Mutating a nanobody against a DUF3127 protein

The starting design is a nanobody set against a DUF3127 domain-containing protein from Bacteroidota. All structures and binding effects here are computed predictions, not experimental results.

Target sequence: MEVTGKIAHILPTVEGQGKNGPWKKQQVVVEYGDKYPKMACFTLWGDLILEDEGLAGETVEVSFDLESRENNGRWFTDAKAWKFKVL

Starting nanobody: QVQLQESGGGLVQAGGSLRLSCAASERTKFLLAMGWFRQGPGKEREFAAAILLNSSSIYYADSVKGRFTISRDNDKNTVYLQMNSLKPDDTAVYYCAAADYVYSSGYTSPEDFDYWGQGTQVTVSS

This is the structural model for those sequences.
């Protein structure tokens, strides 16, 4: 799945330790749509991290998968990026 | 259109050092990955080093690890390859490569890059 839009927010990188060693992740919010723009929050891992704010406002194409998890009958969806391209 | 220009190639004795540079012509295009590939006589183009400009992640081929260092100029679309302890087997045409995208996986194949320089010859004499 792909979304094309402008980077609205580049949130701080979060780090931690997991079963497979250290990890880094970041949320990046993209504004997309024509007359009624919407915000999509993507999770970027590892090599996709945007370390500086120089890309804020740039038009990008985000390729992602939707991954959902259930907790006590409620479903929570994550948009996990696997490719990031500046247009 | 992005054009890449390599410089710094030449002839050097084994054990010597060279520093390659690659400058991108388009300053308004954000490049997210840059790297170096090399092609020796009668061989296919092979990966040497890459740097992801968005995350500062760096990759090296096993054959050059510890001897080559990739770096970038923070205020220019320029990357460098410092080549130390050169061997005759390092003789090749060295190509700069770039992309305006990044994947969640590594950057060791020519298919991971869309823009290429003309190449610069490095010759290491014994």
């Amino acid at each position: 799945m792909e979304v094309t839009g402008k980077i609205a927010h580049i949130l701080p990188t979060v780090e931690g330790q997991g079963k497979n060693g250290p990890w880094k992740k970041q949320q990046v919010v993209v504004e997309y749509g024509d007359k009624y723009p919407k915000m999509a929050c993507f999770t970027l891992w590892g090599d996709l991290i945007l370390e500086d704010e120089g890309l804020a406002g740039e038009t990008v194409e985000v390729s992602f998968d939707l991954e959902s998890r259930e907790n006590n009958g409620r479903w929570f969806t994550d948009a996990k990026a696997w490719k990031f391209k500046v247009l | 259109q992005v054009q890449l220009q390599e410089s710094g190639g030449g002839l050097v004795q084994a054990g010597g050092s060279l520093r390659l540079s690659c400058a991108a012509s388009e300053r308004t295009k954000f490049l997210l990955a840059m790297g170096w590939f090399r092609q020796g006589p009668g061989k296919e183009r092979e990966f040497a080093a890459a740097i992801l400009l968005n995350s500062s992640s760096i990759y090296y081929a096993d054959s050059v690890k510890g001897r080559f260092t990739i770096s970038r100029d923070n205020d220019k679309n320029t990357v460098y390859l410092q080549m130390n302890s050169l061997k005759p087997d390092d003789t090749a045409v060295y190509y700069c490569a770039a992309a305006d995208y990044v994947y969640s996986s590594g950057y060791t194949s020519p298919e991971d890059f869309d823009y290429w320089g003309q190449g610069t010859q490095v010759t290491v004499s014994s």

Residues are numbered sequentially along each chain, without an antibody numbering scheme. The binder's CDR3 pairs backbone to backbone with the target strand through W82, F84 and V86. CDR2 hydrogen-bonds to the target loop from D47 to E51, while CDR1 rests F30 and L32 on a largely hydrophobic patch around target V86. Each mutant is made from, and compared with, the best binder so far, called the parent sequence.

How does L32Y alter the interaction with the target? It is predicted to be greatly diminished. In CDR1, L32 packs against target F84 and V86, whereas the mutant cannot be placed with confidence. Tyrosine is probably too bulky or polar for this spot.

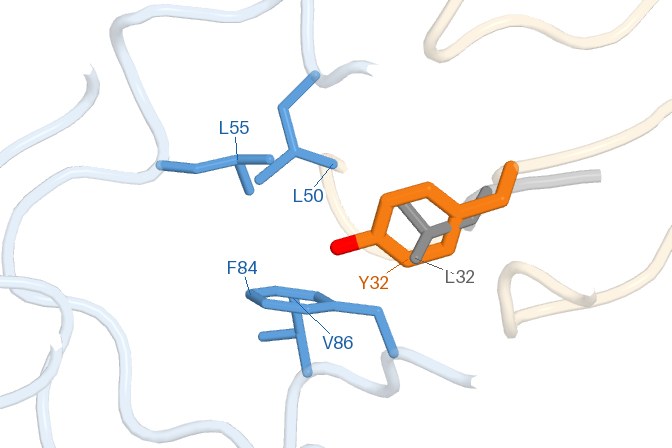
L32Y beside target L50, L55, F84 and V86, with the old side chain gray, the new one orange and target residues blue. These views use one predicted model apiece and draw its polar contacts as dashes; the discussion ignores those that don't recur across predictions.

True or false: F30H/D100N would cost the binder some binding. False; it gains predicted binding and becomes the parent sequence. H30 keeps phenylalanine's contact with target V86 but gives up G54, L55 and E58, and binder K29 forms a salt bridge with E58. N100 retains aspartate's contacts and adds a hydrogen bond to the target V86 backbone, which an amide can donate and a carboxylate cannot. Either mutation could be responsible.

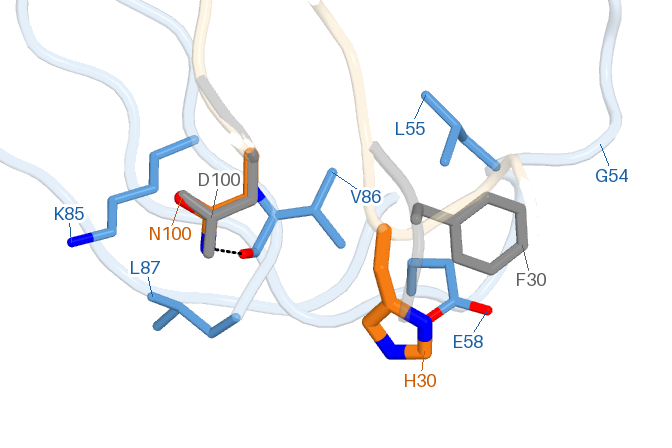
F30H/D100N with target G54, L55, E58, K85, V86 and L87.

Does S55N/S104L improve complementarity? No, modelled binding worsens sharply. N55 reaches target I49 and E51, but binder S56 and S57 lose their hydrogen bonds to E51 and D47. L104 adds packing on target W45 and L48 while forfeiting the serine hydroxyl's bond to the W82 backbone. The new contacts apparently do not repay the lost ones.

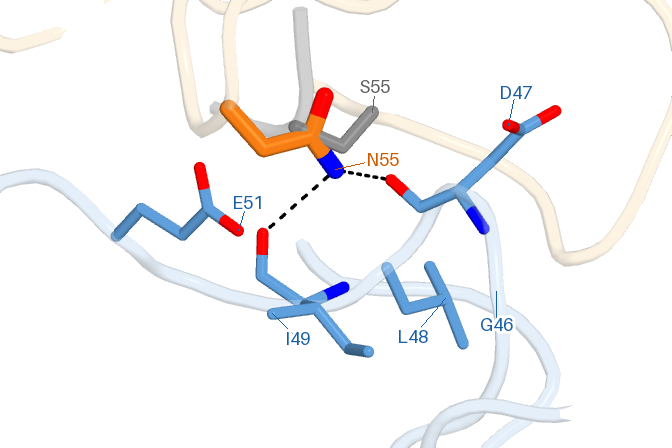
S55N with target G46, D47, L48, I49 and E51.

State how S104N/Y107F affects the interaction. It is enhanced in the prediction, and both mutations carry forward. N104 keeps the backbone pairing and packing with target W82 but loses serine's side-chain bond, and F107 no longer touches target D47. Binder H30 picks up target L55 as the K29 salt bridge disappears. These contacts do not explain the gain.

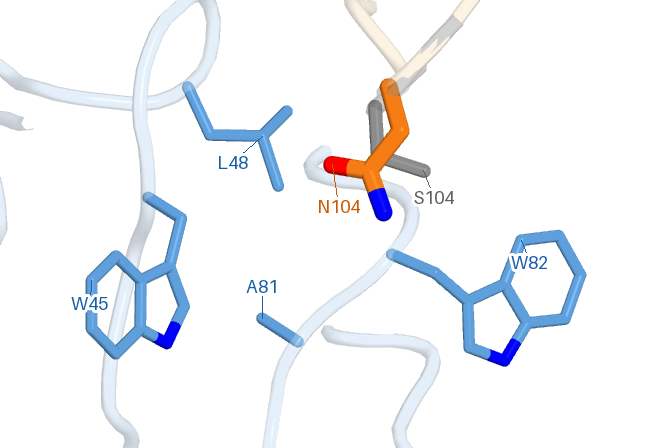
S104N with target W45, L48, A81 and W82.

True or false: N100D/Y103Q would sacrifice binding. True, predicted binding is lost. Aspartate keeps the backbone pairing with target V86 but loses the amide's extra bond and the packing on K85. Q103 touches target K83 as tyrosine did, so the visible loss is at binder position 100, though both mutations may contribute.

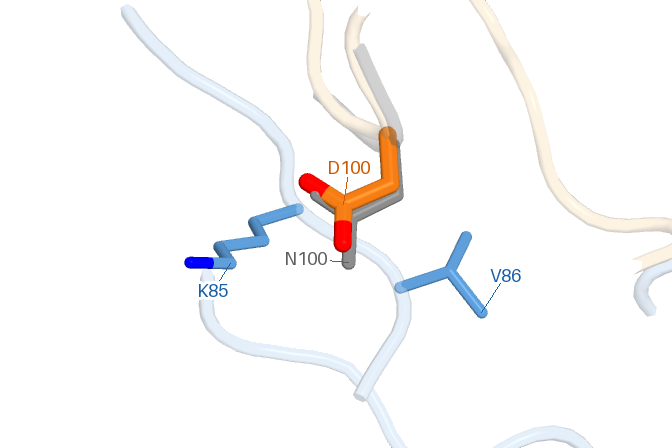
N100D with target K85 and V86.

Does F107R improve the fit? Yes, computed binding improves, giving a new parent sequence. Neither side chain touches the target consistently. Instead, binder S55, Y103 and N104 gain packing on target I49, W82 and L48 respectively, while H30 leaves L55. Arginine may help indirectly, by adjusting CDR3 or complementing the acidic target loop from a distance.

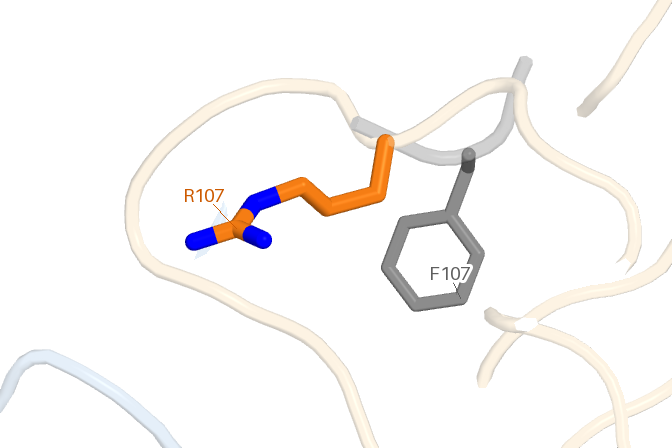
F107R, with no target residue near enough to draw.

What does K29I/S105G do to the interaction? The model has it diminished. Neither residue at binder position 29 makes steady contact, and S105 only grazes target D47. With the mutations, binder H30 regains target L55, but Y103 leaves W82 and G106 loses its backbone bond to D47. A flexible glycine may loosen CDR3.

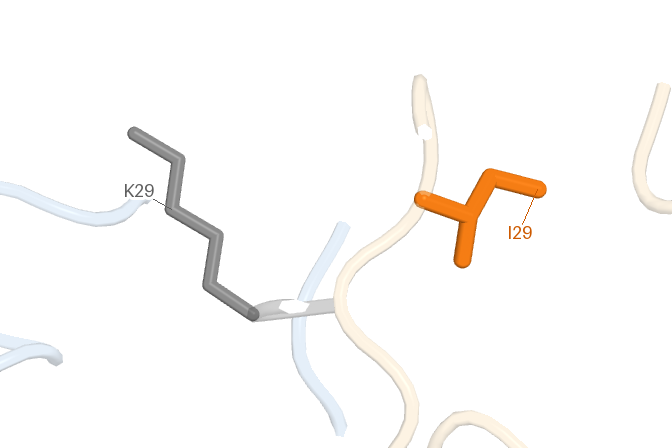
K29I, with the old binder overlaid on the new pose and no target residue near enough to draw.

True or false: N54S/S55N would give up binding. True, predicted binding falls. In CDR2, the N54 side chain hydrogen-bonds to the backbone of target D47, L48 and I49; serine keeps only the main-chain bond to E51. N55 adds a bond to the I49 backbone, but binder S56 and S57 again lose their partners. Moving the amide along the loop does not seem to replace it.

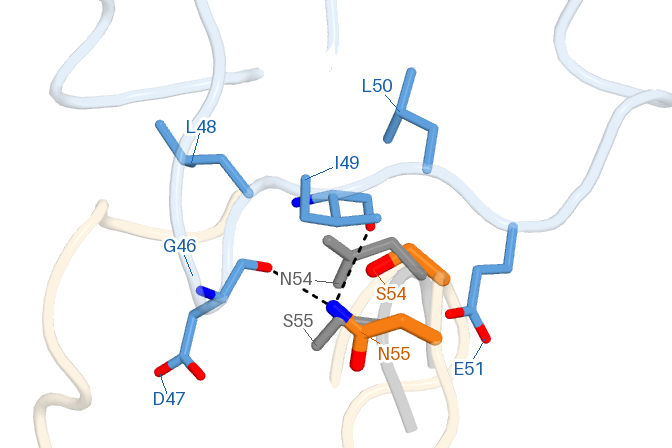
N54S/S55N with target G46 through E51.

Does S57R/N104T make a better interface? No, predicted binding is much worse. R57 turns serine's hydrogen bond with target D47 into a salt bridge, and T104 trades packing on target W82 for contacts with W45, D47 and A81. Binder S55, however, loses its hold on D47 and I49. A long arginine may crowd this part of CDR2.

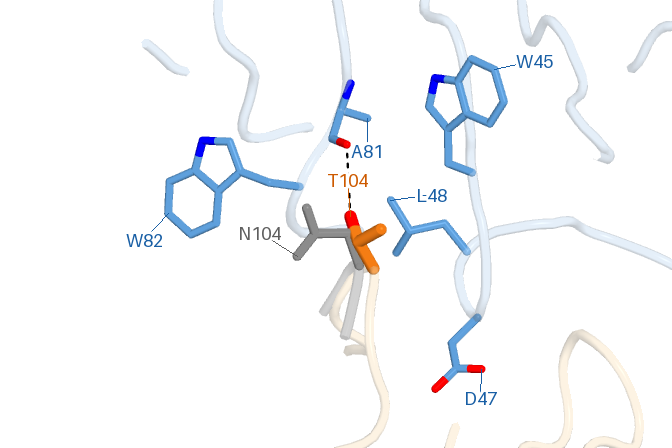
N104T with target W45, D47, L48, A81 and W82.

State the effect of S57G/S105R. The modelled interaction is greatly diminished. G57 has no hydroxyl to offer target D47, and R105 merely brushes that residue, as serine did. Binder N54 also loses its bonds to the target backbone from D47 to I49 and packs on L55 instead, suggesting that CDR2 has slipped.

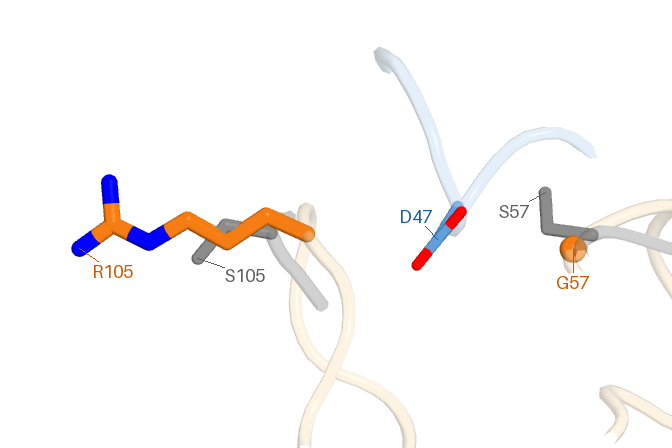
S57G/S105R with target D47.

True or false: H30R/Y103L would weaken binding. True, according to the prediction. H30, which now hydrogen-bonds to target E58, gives way to an arginine that forms salt bridges with target D52 and E58 and packs on L55 and V86. L103 keeps target K83 but loses W82, and binder G106 releases D47. The CDR3 losses may outweigh the new charge pairs.

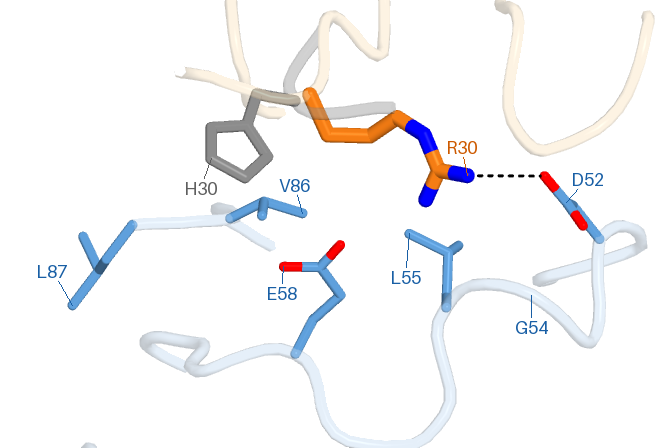
H30R with target D52, G54, L55, E58, V86 and L87.

Does N54R/Y103S improve complementarity? No, computed binding drops steeply. R54 abandons asparagine's bonds to the target backbone for packing on L50 and a salt bridge with D52. S103 bonds to the target W82 backbone but loses tyrosine's packing there. Even with another salt bridge, from binder R107 to target D47, charge pairing seems a poor substitute.

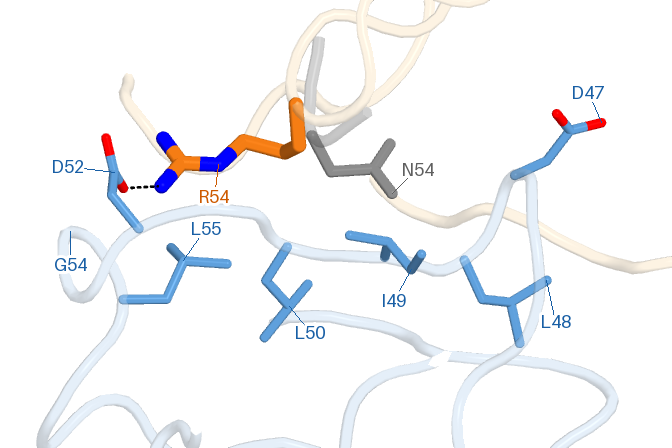
N54R with target D47, L48, I49, L50, D52, G54 and L55.

How does N54S/Y103L change the interaction? It is expected to be far weaker. S54 lacks the amide's bonds to the target loop, L103 loses target W82, and binder S55 comes off target I49. Weakening CDR2 and CDR3 together probably compounds the cost.

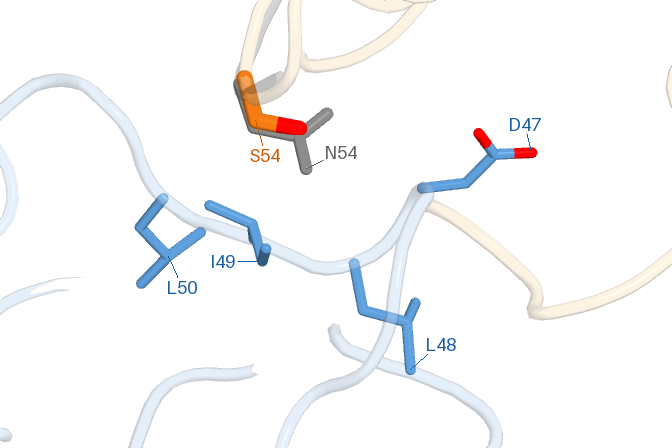
N54S with target D47, L48, I49 and L50.

True or false: L52S/V102I would cost binding. True, and the predicted loss is large. In the parent sequence, L52 packs on target D47, while V102 packs on target L48 and pairs with the F84 backbone. The mutant has no reliable pose. Serine may leave a gap or isoleucine may crowd the interface, but their effects cannot be separated.

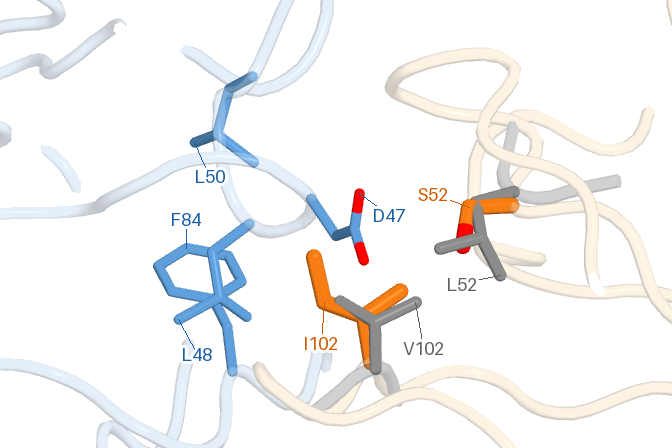
L52S/V102I with target D47, L48, L50 and F84.

Does N54T/S55N fit the target better? No, modelled binding worsens. T54 trades the bonds to the target D47 to I49 backbone for contacts farther along, at L50, D52 and E53. Binder H30 loses target E58. As in every mutant carrying N55, binder S56 and S57 lose their hydrogen bonds, suggesting that asparagine there displaces its neighbors.

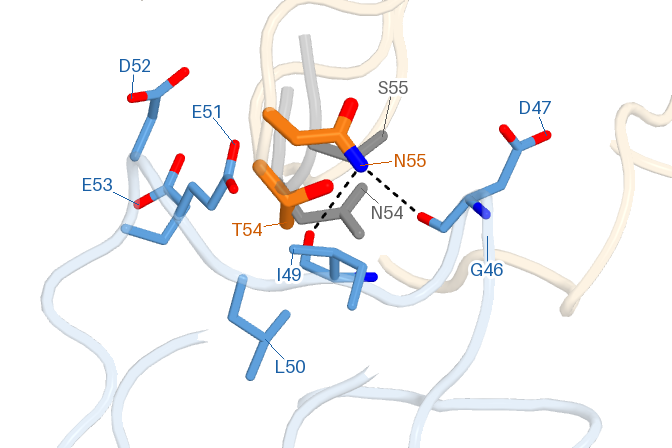
N54T/S55N with target G46, D47, I49, L50, E51, D52 and E53.

State how N100S/Y103L alters the interaction. It is predicted to be diminished. S100 keeps the backbone pairing with target V86 but lacks asparagine's extra bond and K85 packing. L103 again misses target W82, and binder G106 lets go of D47. Both replacements probably lack the reach of the originals.

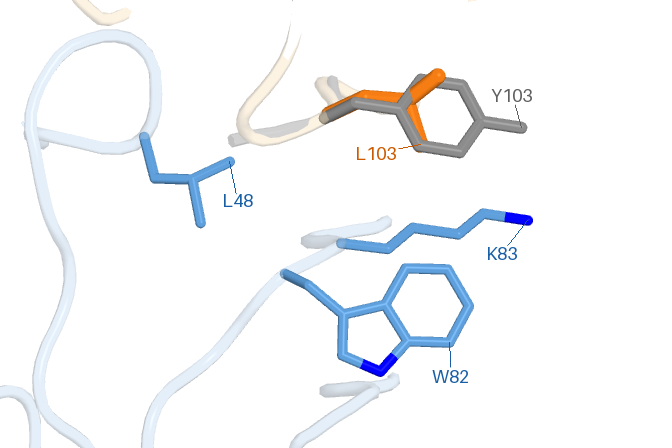
Y103L with target L48, W82 and K83.

True or false: L32A/N54L would reduce binding. True, with a severe predicted loss. A32 no longer reaches target F84 and V86. L54 packs on target L50 and F84, but its hydrocarbon side chain cannot hydrogen-bond to the loop backbone as asparagine does. Either change could be costly.

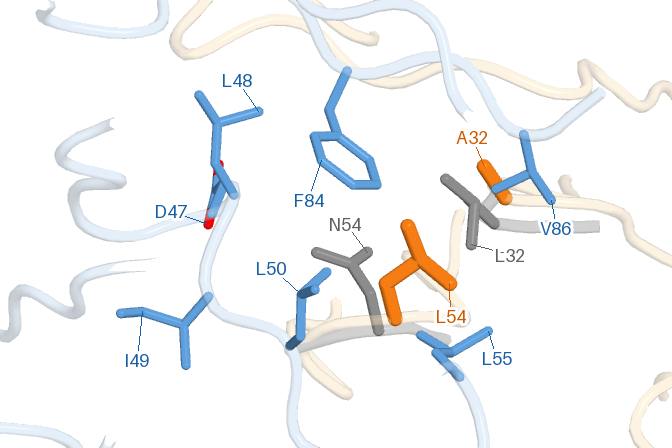
L32A/N54L with target D47, L48, I49, L50, L55, F84 and V86.

Does N54S alone improve complementarity? No, predicted binding worsens. The bonds to the backbone of target D47, L48 and I49 vanish, as does the link from binder H30 to target E58. This isolates a cost at binder position 54, where serine is probably too short to stand in for the amide. The larger drop with N54S/Y103L suggests that Y103 contributes as well.

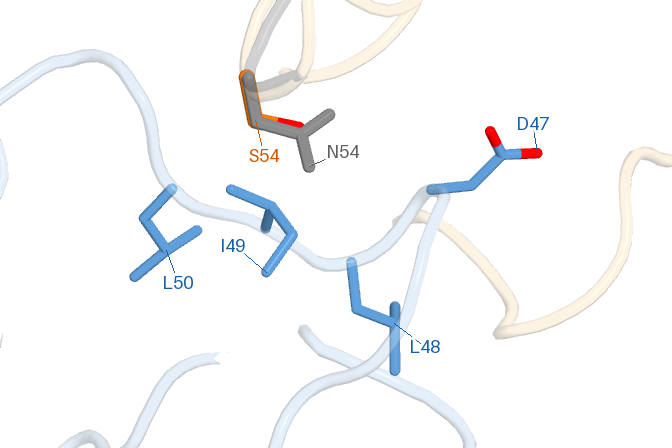
N54S with target D47, L48, I49 and L50.

The best design overall carries F30H/D100N/S104N/Y107R. It has a confidently modelled interface and is predicted to bind far better than the starting nanobody.

Final nanobody: QVQLQESGGGLVQAGGSLRLSCAASERTKHLLAMGWFRQGPGKEREFAAAILLNSSSIYYADSVKGRFTISRDNDKNTVYLQMNSLKPDDTAVYYCAAANYVYNSGRTSPEDFDYWGQGTQVTVSS

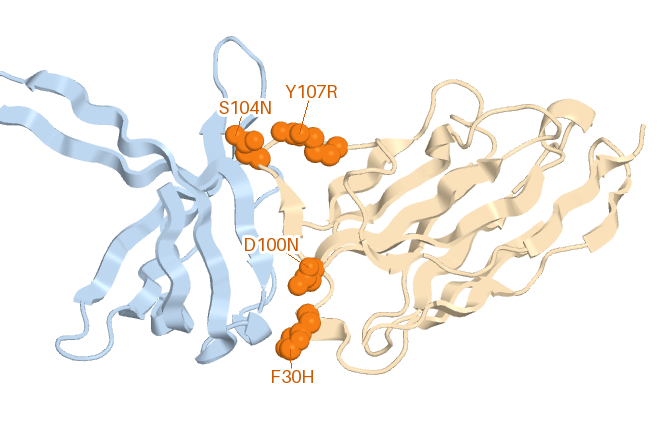
The final complex, with the target pale blue, the binder pale orange and side chains that differ from the start as orange spheres.

The predictions favor a binder that grips both the target's D47 to E51 loop and its W82 to V86 strand. For the loop, they favor asparagine at binder position 54 to bond with the backbone, flanked by L52, small serines at 55 to 57, and Y59. For the strand, they favor backbone pairing through CDR3, with an amide at 100, valine at 102 and an aromatic ring at 103. Leucine at 32 suits the target's F84 and V86, and arginine at 107 is preferred to phenylalanine despite making no steady contact. H30 and N104 belong to the best design, though neither was tested alone. The predictions argue against a bulky tyrosine at 32, shrinking Y103, lengthening the CDR2 serines, or trading the loop's hydrogen bonds for salt bridges or hydrophobic contacts.